# Fitting a minibinder to the loops of a fibronectin/fibrinogen-binding protein

A site made mostly of loops poses an awkward chemical problem. Backbone groups and charged side chains that are comfortable in water lie beside nonpolar patches, and a binder has to cover those patches while offering partners to the polar groups it buries. The site here, on a fibronectin/fibrinogen-binding protein from Bacilli, was of this kind. The sequence used may represent just one domain of the protein.

Target: MISQGYVKKQKSKKQKKEKPSKPEAFLSSEGDTILVGRNNLQNDQLTLKTAKKTDYWLHAKDIPGSHVIIKNPDPSEKTLFEAALLAAYYSKFRLSAQVPVDYVQVKHVHKPNGAKPGYVIYENQKTLYVTPDEEAIQQLKQT

Starting minibinder, 93 residues long: SELKDGRQEYPAGVVEARSYAELQRRAERVARRRLRAQFGRPPLEPGIEVLSPRQLIVNFFFEHRGKHYAIVFRLVRDGHRFDYEAALYRVVN

Structure prediction before any mutation:
């Protein structure tokens, strides 16, 4: 169930050649870059290494799912909503309505010592409720 | 059993320690007392992070019924005296 919040397993990547996997990139309707981790290692590197402390972090509340980063220190409500759609879609609840998605600046997200890659705690979050919509998400994709 | 917004505060307090190893042991005793009613005595994975000469974090990561948690102590040092605040967090992935 948890693994269904991510894209296909890594084995699909060995069809052509082996390259390091990287987070999927999306473009918000207002031109902001949104990055989505597709496994625990990508989530870990994205959140703890790639993202700036002033970027925004999103994750579906209390369930397994992708880490989502908005590369903008002051995203609009519309960009937050679009990133929340991605967080809900790439989570255990991708077929559910009104999925709660937490968001907060990256500076409030921490990996406790001894935790596995991609495991974090956070505080000071606000919550959006979104219903994942595959058509809306297709409009955010960038190649 | 469920944490409100993934977080539960515990009472603040003070510990004395003359080494980081002693600090970790004393913080673990506090953690064991706080966790007992809800979680029993799970294996704890300790960690310590020194943020500055006066500020430290001691945490204990554990699993319970398939879920991951961390009890986190945020400490302010004055000599061998450490004032702390403590909270339990649900860890997400």
């Amino acid at each position: 169930m948890i693994s269904q919040g991510y894209v296909k397993k890594q084995k699909s990547k060995k069809q052509k050649k082996e390259k390091p996997s990287k987070p999927e990139a999306f473009l918000s309707s207002e031109g902001d870059t949104i990055l989505v981790g597709r496994n625990n290692l990508q989530n870990d590197q994205l959140t703890l290494k790639t993202a700036k402390k002033t970027d925004y972090w999103l994750h579906a509340k209390d369930i397994p799912g992708s880490h989502v980063i908005i590369k903008n220190p002051d995203p609009s409500e519309k960009t937050l909503f679009e990133a929340a759609l991605l967080a809900a879609y790439y989570s255990k609840f991708r077929l559910s309505a009104q999925v709660p998605v937490d968001y907060v600046q990256v500076k409030h997200v921490h990996k406790p010592n001894g935790a596995k890659p991609g495991y974090v705690i956070y505080e000071n979050q606000k919550t959006l409720y979104v219903t994942p919509d595959e058509e809306a998400i297709q409009q955010l994709k960038q190649t | 059993s469920e944490l409100k917004d993934g977080r539960q505060e515990y009472p603040a307090g003070v510990v004395e320690a003359r080494s980081y190893a002693e600090l970790q042991r004393r913080a673990e005793r506090v953690a064991r007392r706080r966790l007992r009613a809800q979680f029993g005595r799970p294996p704890l994975e300790p960690g310590i992070e020194v943020l500055s000469p006066r500020q430290l974090i001691v945490n204990f990561f554990f699993e319970h019924r398939g879920k991951h948690y961390a009890i986190v102590f945020r400490l302010v040092r004055d000599g061998h005296r450490f004032d702390y605040e403590a909270a339990l967090y649900r860890v997400v992935n």

A script chose the mutations and applied each set to the best design so far. All structures and changes in binding were computed, and none was measured.

In the starting model, the binder's tail, V91 to N93, lay against target residues W57, H59, G65 and Y119 to Y122. The binder's strands met the target loop from P112 to A115. Binder R7 and R74 formed salt bridges with target E123, and binder D5 formed one with target K61.

## The tail and the rim

The first mutant, E49→Y/N93→Q, scored far below the starting design. On the binder's third strand, E49 had only grazed target N113, whereas tyrosine rested against it. At the end of the tail, glutamine kept asparagine's hydrogen bonds to target H59, G65 and Y119 and added contact with P64. These contacts do not explain the drop, and neither mutation can be singled out.

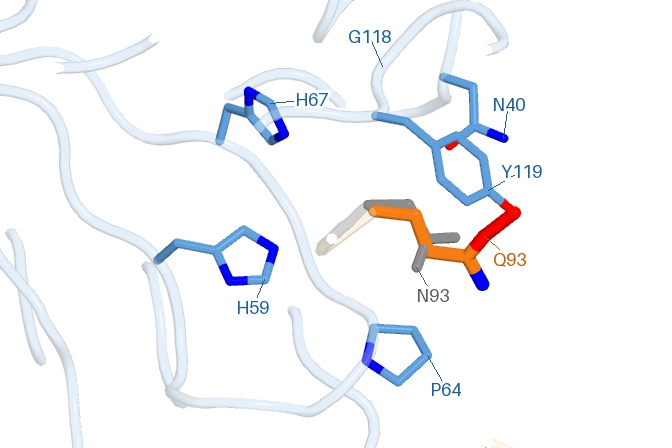
Binder N93→Q, with the old side chain in gray, the new one in orange, and target residues including H59, P64 and Y119 in blue. The close-ups each come from a single predicted structure, whose polar contacts are dashed; the description keeps to bonds found in a majority of the models.

With D5→Y/V92→W, the modelled interface deteriorated sharply. The binder could no longer be placed reliably on the target. Tyrosine removed the charge that had paired loop residue D5 with target K61, and tryptophan may have been too large for the space V92 occupied among target W57, H59, V120 and Y122. Either change, or both, could have been responsible.

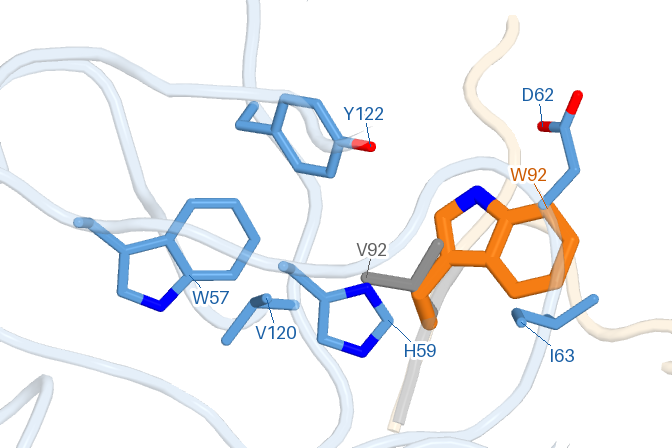
Binder V92→W among target W57, H59, V120 and Y122.

## The face of the sheet

E45→N/I48→H left predicted binding about the same, so the starting design stayed. Both positions lie on the binder's third strand and had only brushed target N113. Afterwards H48 still did, N45 had no lasting contact, and binder N59 gained a hydrogen bond to N113. Such marginal positions probably had little to lose.

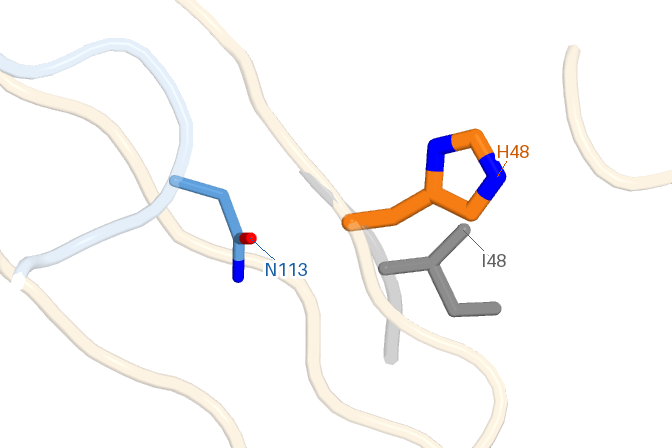
Binder I48→H beside target N113.

R7→F, on the first strand, was predicted to weaken binding. Arginine's salt bridge with target E123 gave way to a glancing contact, as might be expected when an uncharged ring faces a carboxylate. Packing also shifted along the target loop: binder N59 and A70 lost contacts there, while E49 and F61 gained some. The missing charge pair is the simplest explanation.

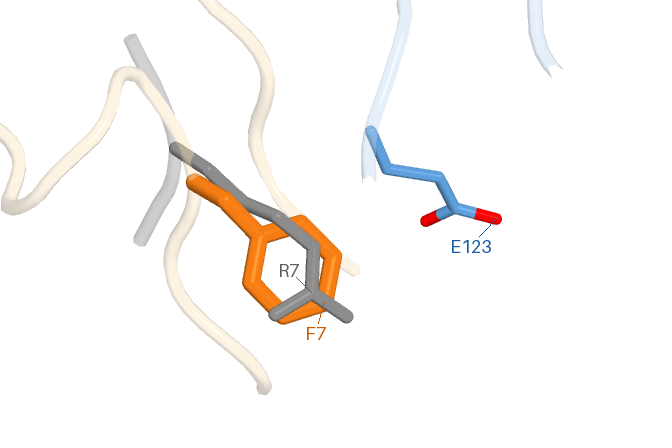
Binder R7→F beside target E123.

For N59→Q/E63→K, both on the fourth strand, the predicted effect was strongly negative. Glutamine still lay against target P112 and N113 but lacked asparagine's hydrogen bond to the N113 backbone. Lysine gave up E63's faint contact with target K116. An extra methylene can push an amide out of hydrogen-bonding position, which makes Q59 a plausible cause, although it was not tested alone.

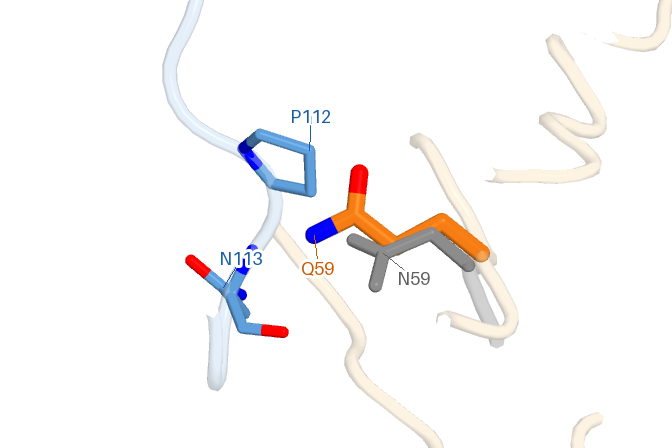
Binder N59→Q with target P112 and N113.

## The tail and the strand leading into it

V92→N scored far below the starting design. The backbone hydrogen bond to target V120 survived, as did contact with H59 and Y122, but packing against W57 and V120 disappeared. The neighbouring binder residue, N93, also lost its backbone hydrogen bond to target H59. Asparagine is close to valine in size, so the result suggests that this largely aromatic patch favors a nonpolar partner.

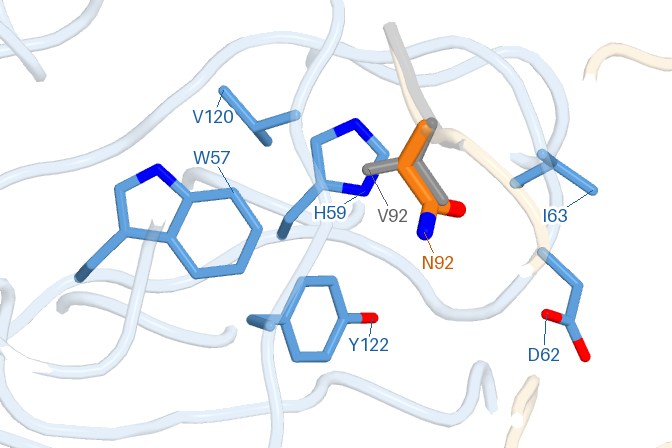
Binder V92→N surrounded by target W57, H59, V120 and Y122.

R74→K/V91→T was predicted to weaken binding greatly. On the fifth strand, lysine preserved the salt bridge to target E123. In the tail, threonine stayed against target Y119 and I121 but lost V120. A hydroxyl may sit poorly where valine had a methyl, and lysine cannot reproduce arginine's hydrogen-bonding geometry, but the share of each is unknown.

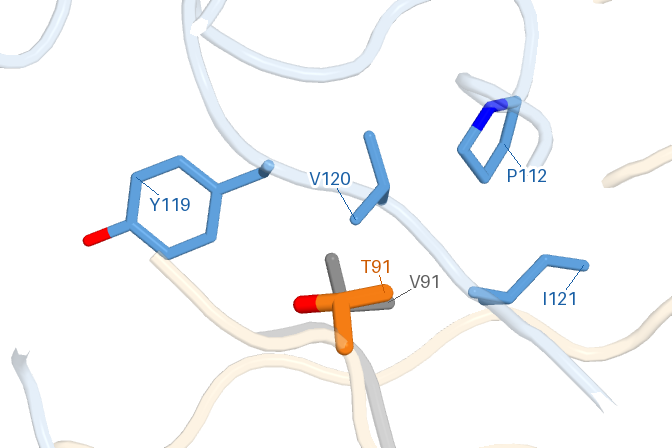
Binder V91→T with target P112, Y119, V120 and I121.

When V91→L was tried alone, the modelled interface deteriorated. Leucine likewise kept target Y119 and I121 and lost V120. Binder N59 and A70 lost packing against the target loop, while F61 gained some and R90 formed a salt bridge with target D62. Since leucine is also nonpolar, shape is the likelier issue: its longer side chain may have changed how the sheet sat.

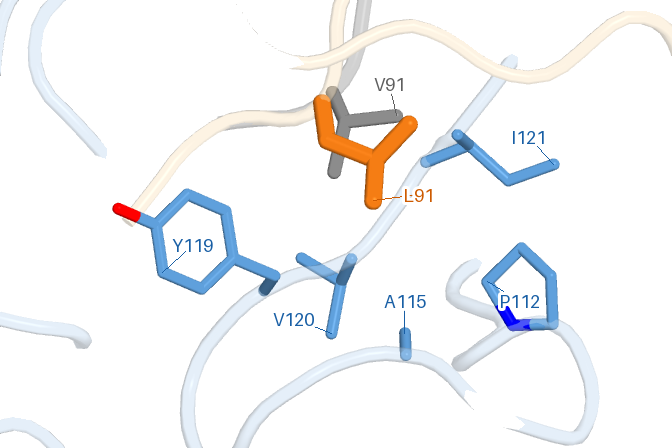
Binder V91→L with target P112, A115, Y119, V120 and I121.

L88→V was predicted to strengthen binding and became the best design so far. Neither residue at this sixth-strand position made lasting contact with the target. Elsewhere, binder F61 gained contact with target P112, while packing was lost between binder N59, A70 and V91 and target N113, P112 and V120, respectively. Valine is well suited to strands and may have helped the binder's own structure, but the contacts do not account for the gain.

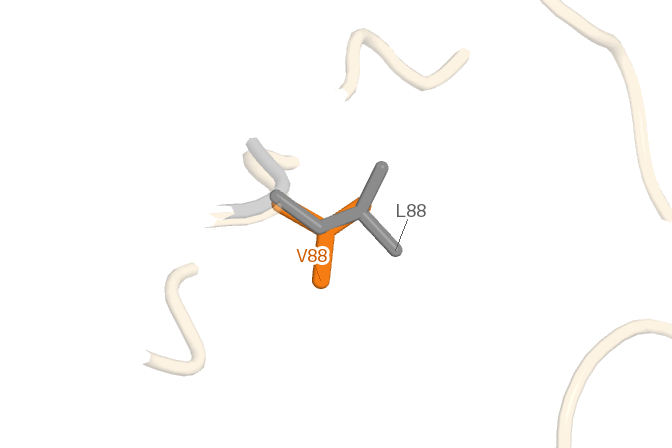
Binder L88→V, with no target residue near enough to be drawn.

## Polar contacts around the edge

Added to the V88 design, D5→N made no appreciable difference to predicted binding and was not kept. In that design, D5 already lacked its salt bridge to target K61. Asparagine made a hydrogen bond to K61 and retained the backbone hydrogen bond to target Q125, so the negative charge appeared dispensable.

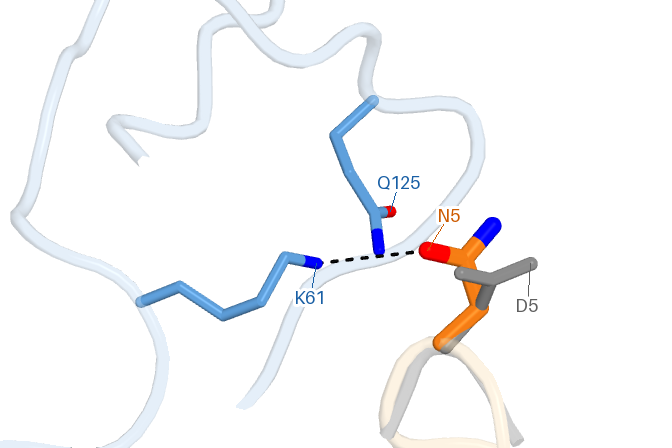
Binder D5→N with target K61 and Q125.

The predicted effect of E49→L/N93→G was large and negative. No dependable arrangement of the complex emerged. Binder E49 had scarcely reached target N113, whereas N93 had engaged H59, G65 and Y119. Glycine has no side chain and loosens the backbone, which might have unsettled the tail. However, positions 49 and 93 changed together in both mutants that involved them, so their effects cannot be separated.

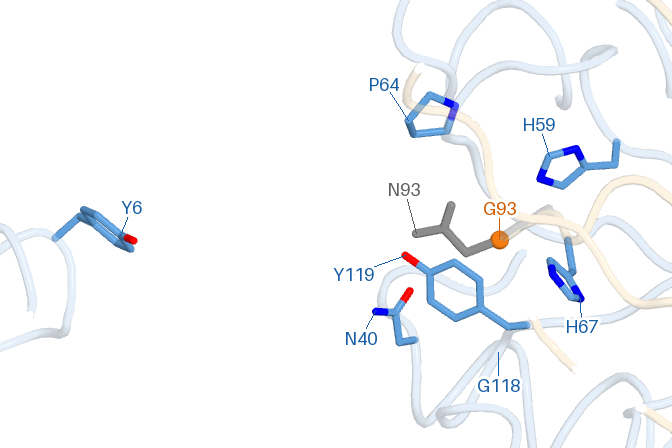
Binder N93→G near target residues including H59, P64, H67 and Y119.

With E45→R, the modelled interface improved, and the mutation was carried forward alongside V88. Glutamate had made no stable target contact, but arginine reached from the third strand to form a hydrogen bond with the backbone of target G114. A long hydrogen-bond donor can satisfy an exposed carbonyl where a carboxylate cannot. The shorter asparagine, tried earlier in a pair, presumably lacked the reach.

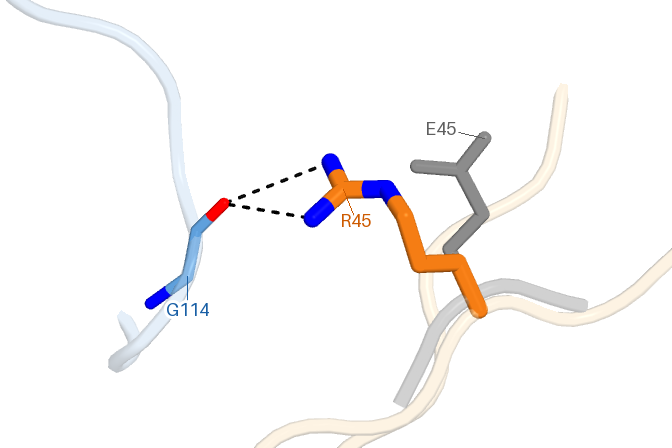
Binder E45→R beside target G114.

## The target loop from P112 to A115

F61→S scored about level with the best design so far and was set aside. On the fourth strand, phenylalanine had by then covered target P112, N113, G114 and A115, while serine only skimmed P112. Binder R45 lost its hydrogen bond to G114, and binder A70 regained contact with P112. The contacts do not explain why so much could go at so little cost, but the ring appeared unnecessary.

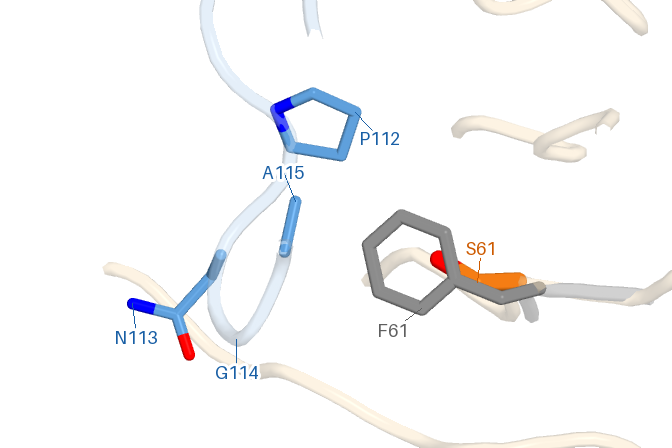
Binder F61→S facing target P112, N113, G114 and A115.

D5→N/F61→L scored above the best design so far, and both mutations were kept. Binder N5 retained the backbone hydrogen bond to target Q125. Leucine covered target P112, G114 and A115 but not N113, while binder N59 settled against N113 and A70 against P112. A smaller nonpolar side chain may have let its neighbours approach the loop. The earlier neutral result for D5→N points toward leucine, but it came before R45 was present, and leucine was never tested alone.

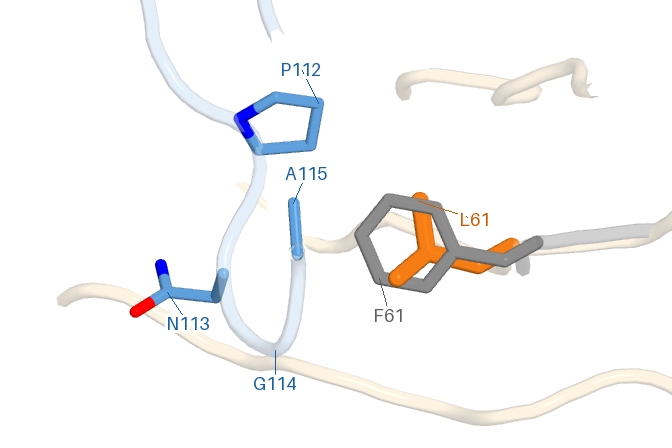
Binder F61→L against the target loop from P112 to A115.

L61→I left the modelled interface essentially as good as before, and leucine stayed. Isoleucine touched the same target residues, P112, G114 and A115, suggesting that this surface was indifferent to where the side chain branched.

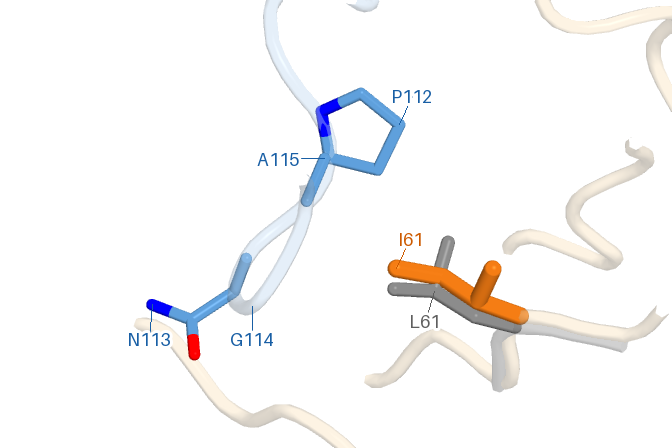
Binder L61→I with target P112, N113, G114 and A115.

G47→L/I48→P was predicted to weaken binding severely and was discarded. Both original residues had made only light contact with target N113, and the mutant had no reliably modelled position on the target. Proline removes a backbone hydrogen-bond donor, and leucine cannot adopt all of glycine's conformations, so either may have distorted the binder's third strand.

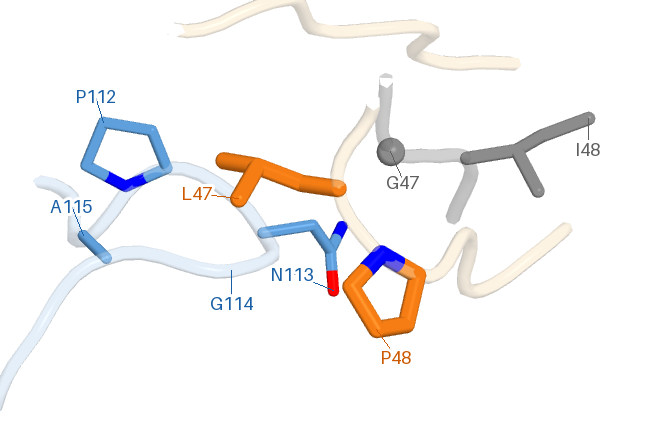
Binder G47→L/I48→P laid onto the earlier design's pose, with target P112 to A115.

## The whole interface

The best design overall carried D5→N/E45→R/F61→L/L88→V. It scored far above the starting design, and its interface was predicted with confidence.

Final sequence: SELKNGRQEYPAGVVEARSYAELQRRAERVARRRLRAQFGRPPLRPGIEVLSPRQLIVNFLFEHRGKHYAIVFRLVRDGHRFDYEAAVYRVVN

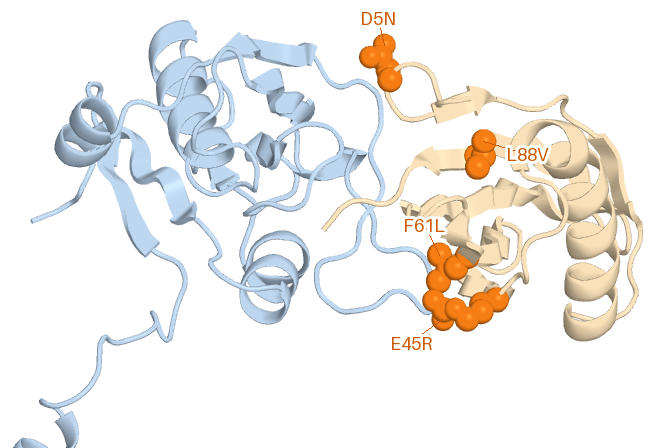
The final complex, with the target in pale blue, the binder in pale orange, and side chains that differ from the start as orange spheres.

The predictions favor a binder whose tail combines backbone hydrogen bonds with compact nonpolar side chains. Binder V91 lay against target Y119 and I121, and V92 against H59 and Y122 while pairing with the V120 backbone. Binder N93 made hydrogen bonds to target H59, G65 and Y119. Every mutant that altered these tail residues scored lower, with the cleanest evidence against a longer side chain at 91 and a polar one at 92.

At target E123, the models favor a positive partner, supplied by binder R7 and accompanied by a hydrogen bond from Y89. Along the target's P112 to A115 loop, they favor donors that reach the backbone, as binder R45 and N59 did, together with modest nonpolar packing from L61 and A70. Binder position 61 was tolerant, position 5 needed no charge, and valine was preferred to leucine at 88, away from direct contact. The changes to avoid are removing the charge at binder position 7 and adding bulk or polarity to the tail valines. On the less certain evidence of paired mutations, it also seems best to preserve N59 and keep proline out of the third strand.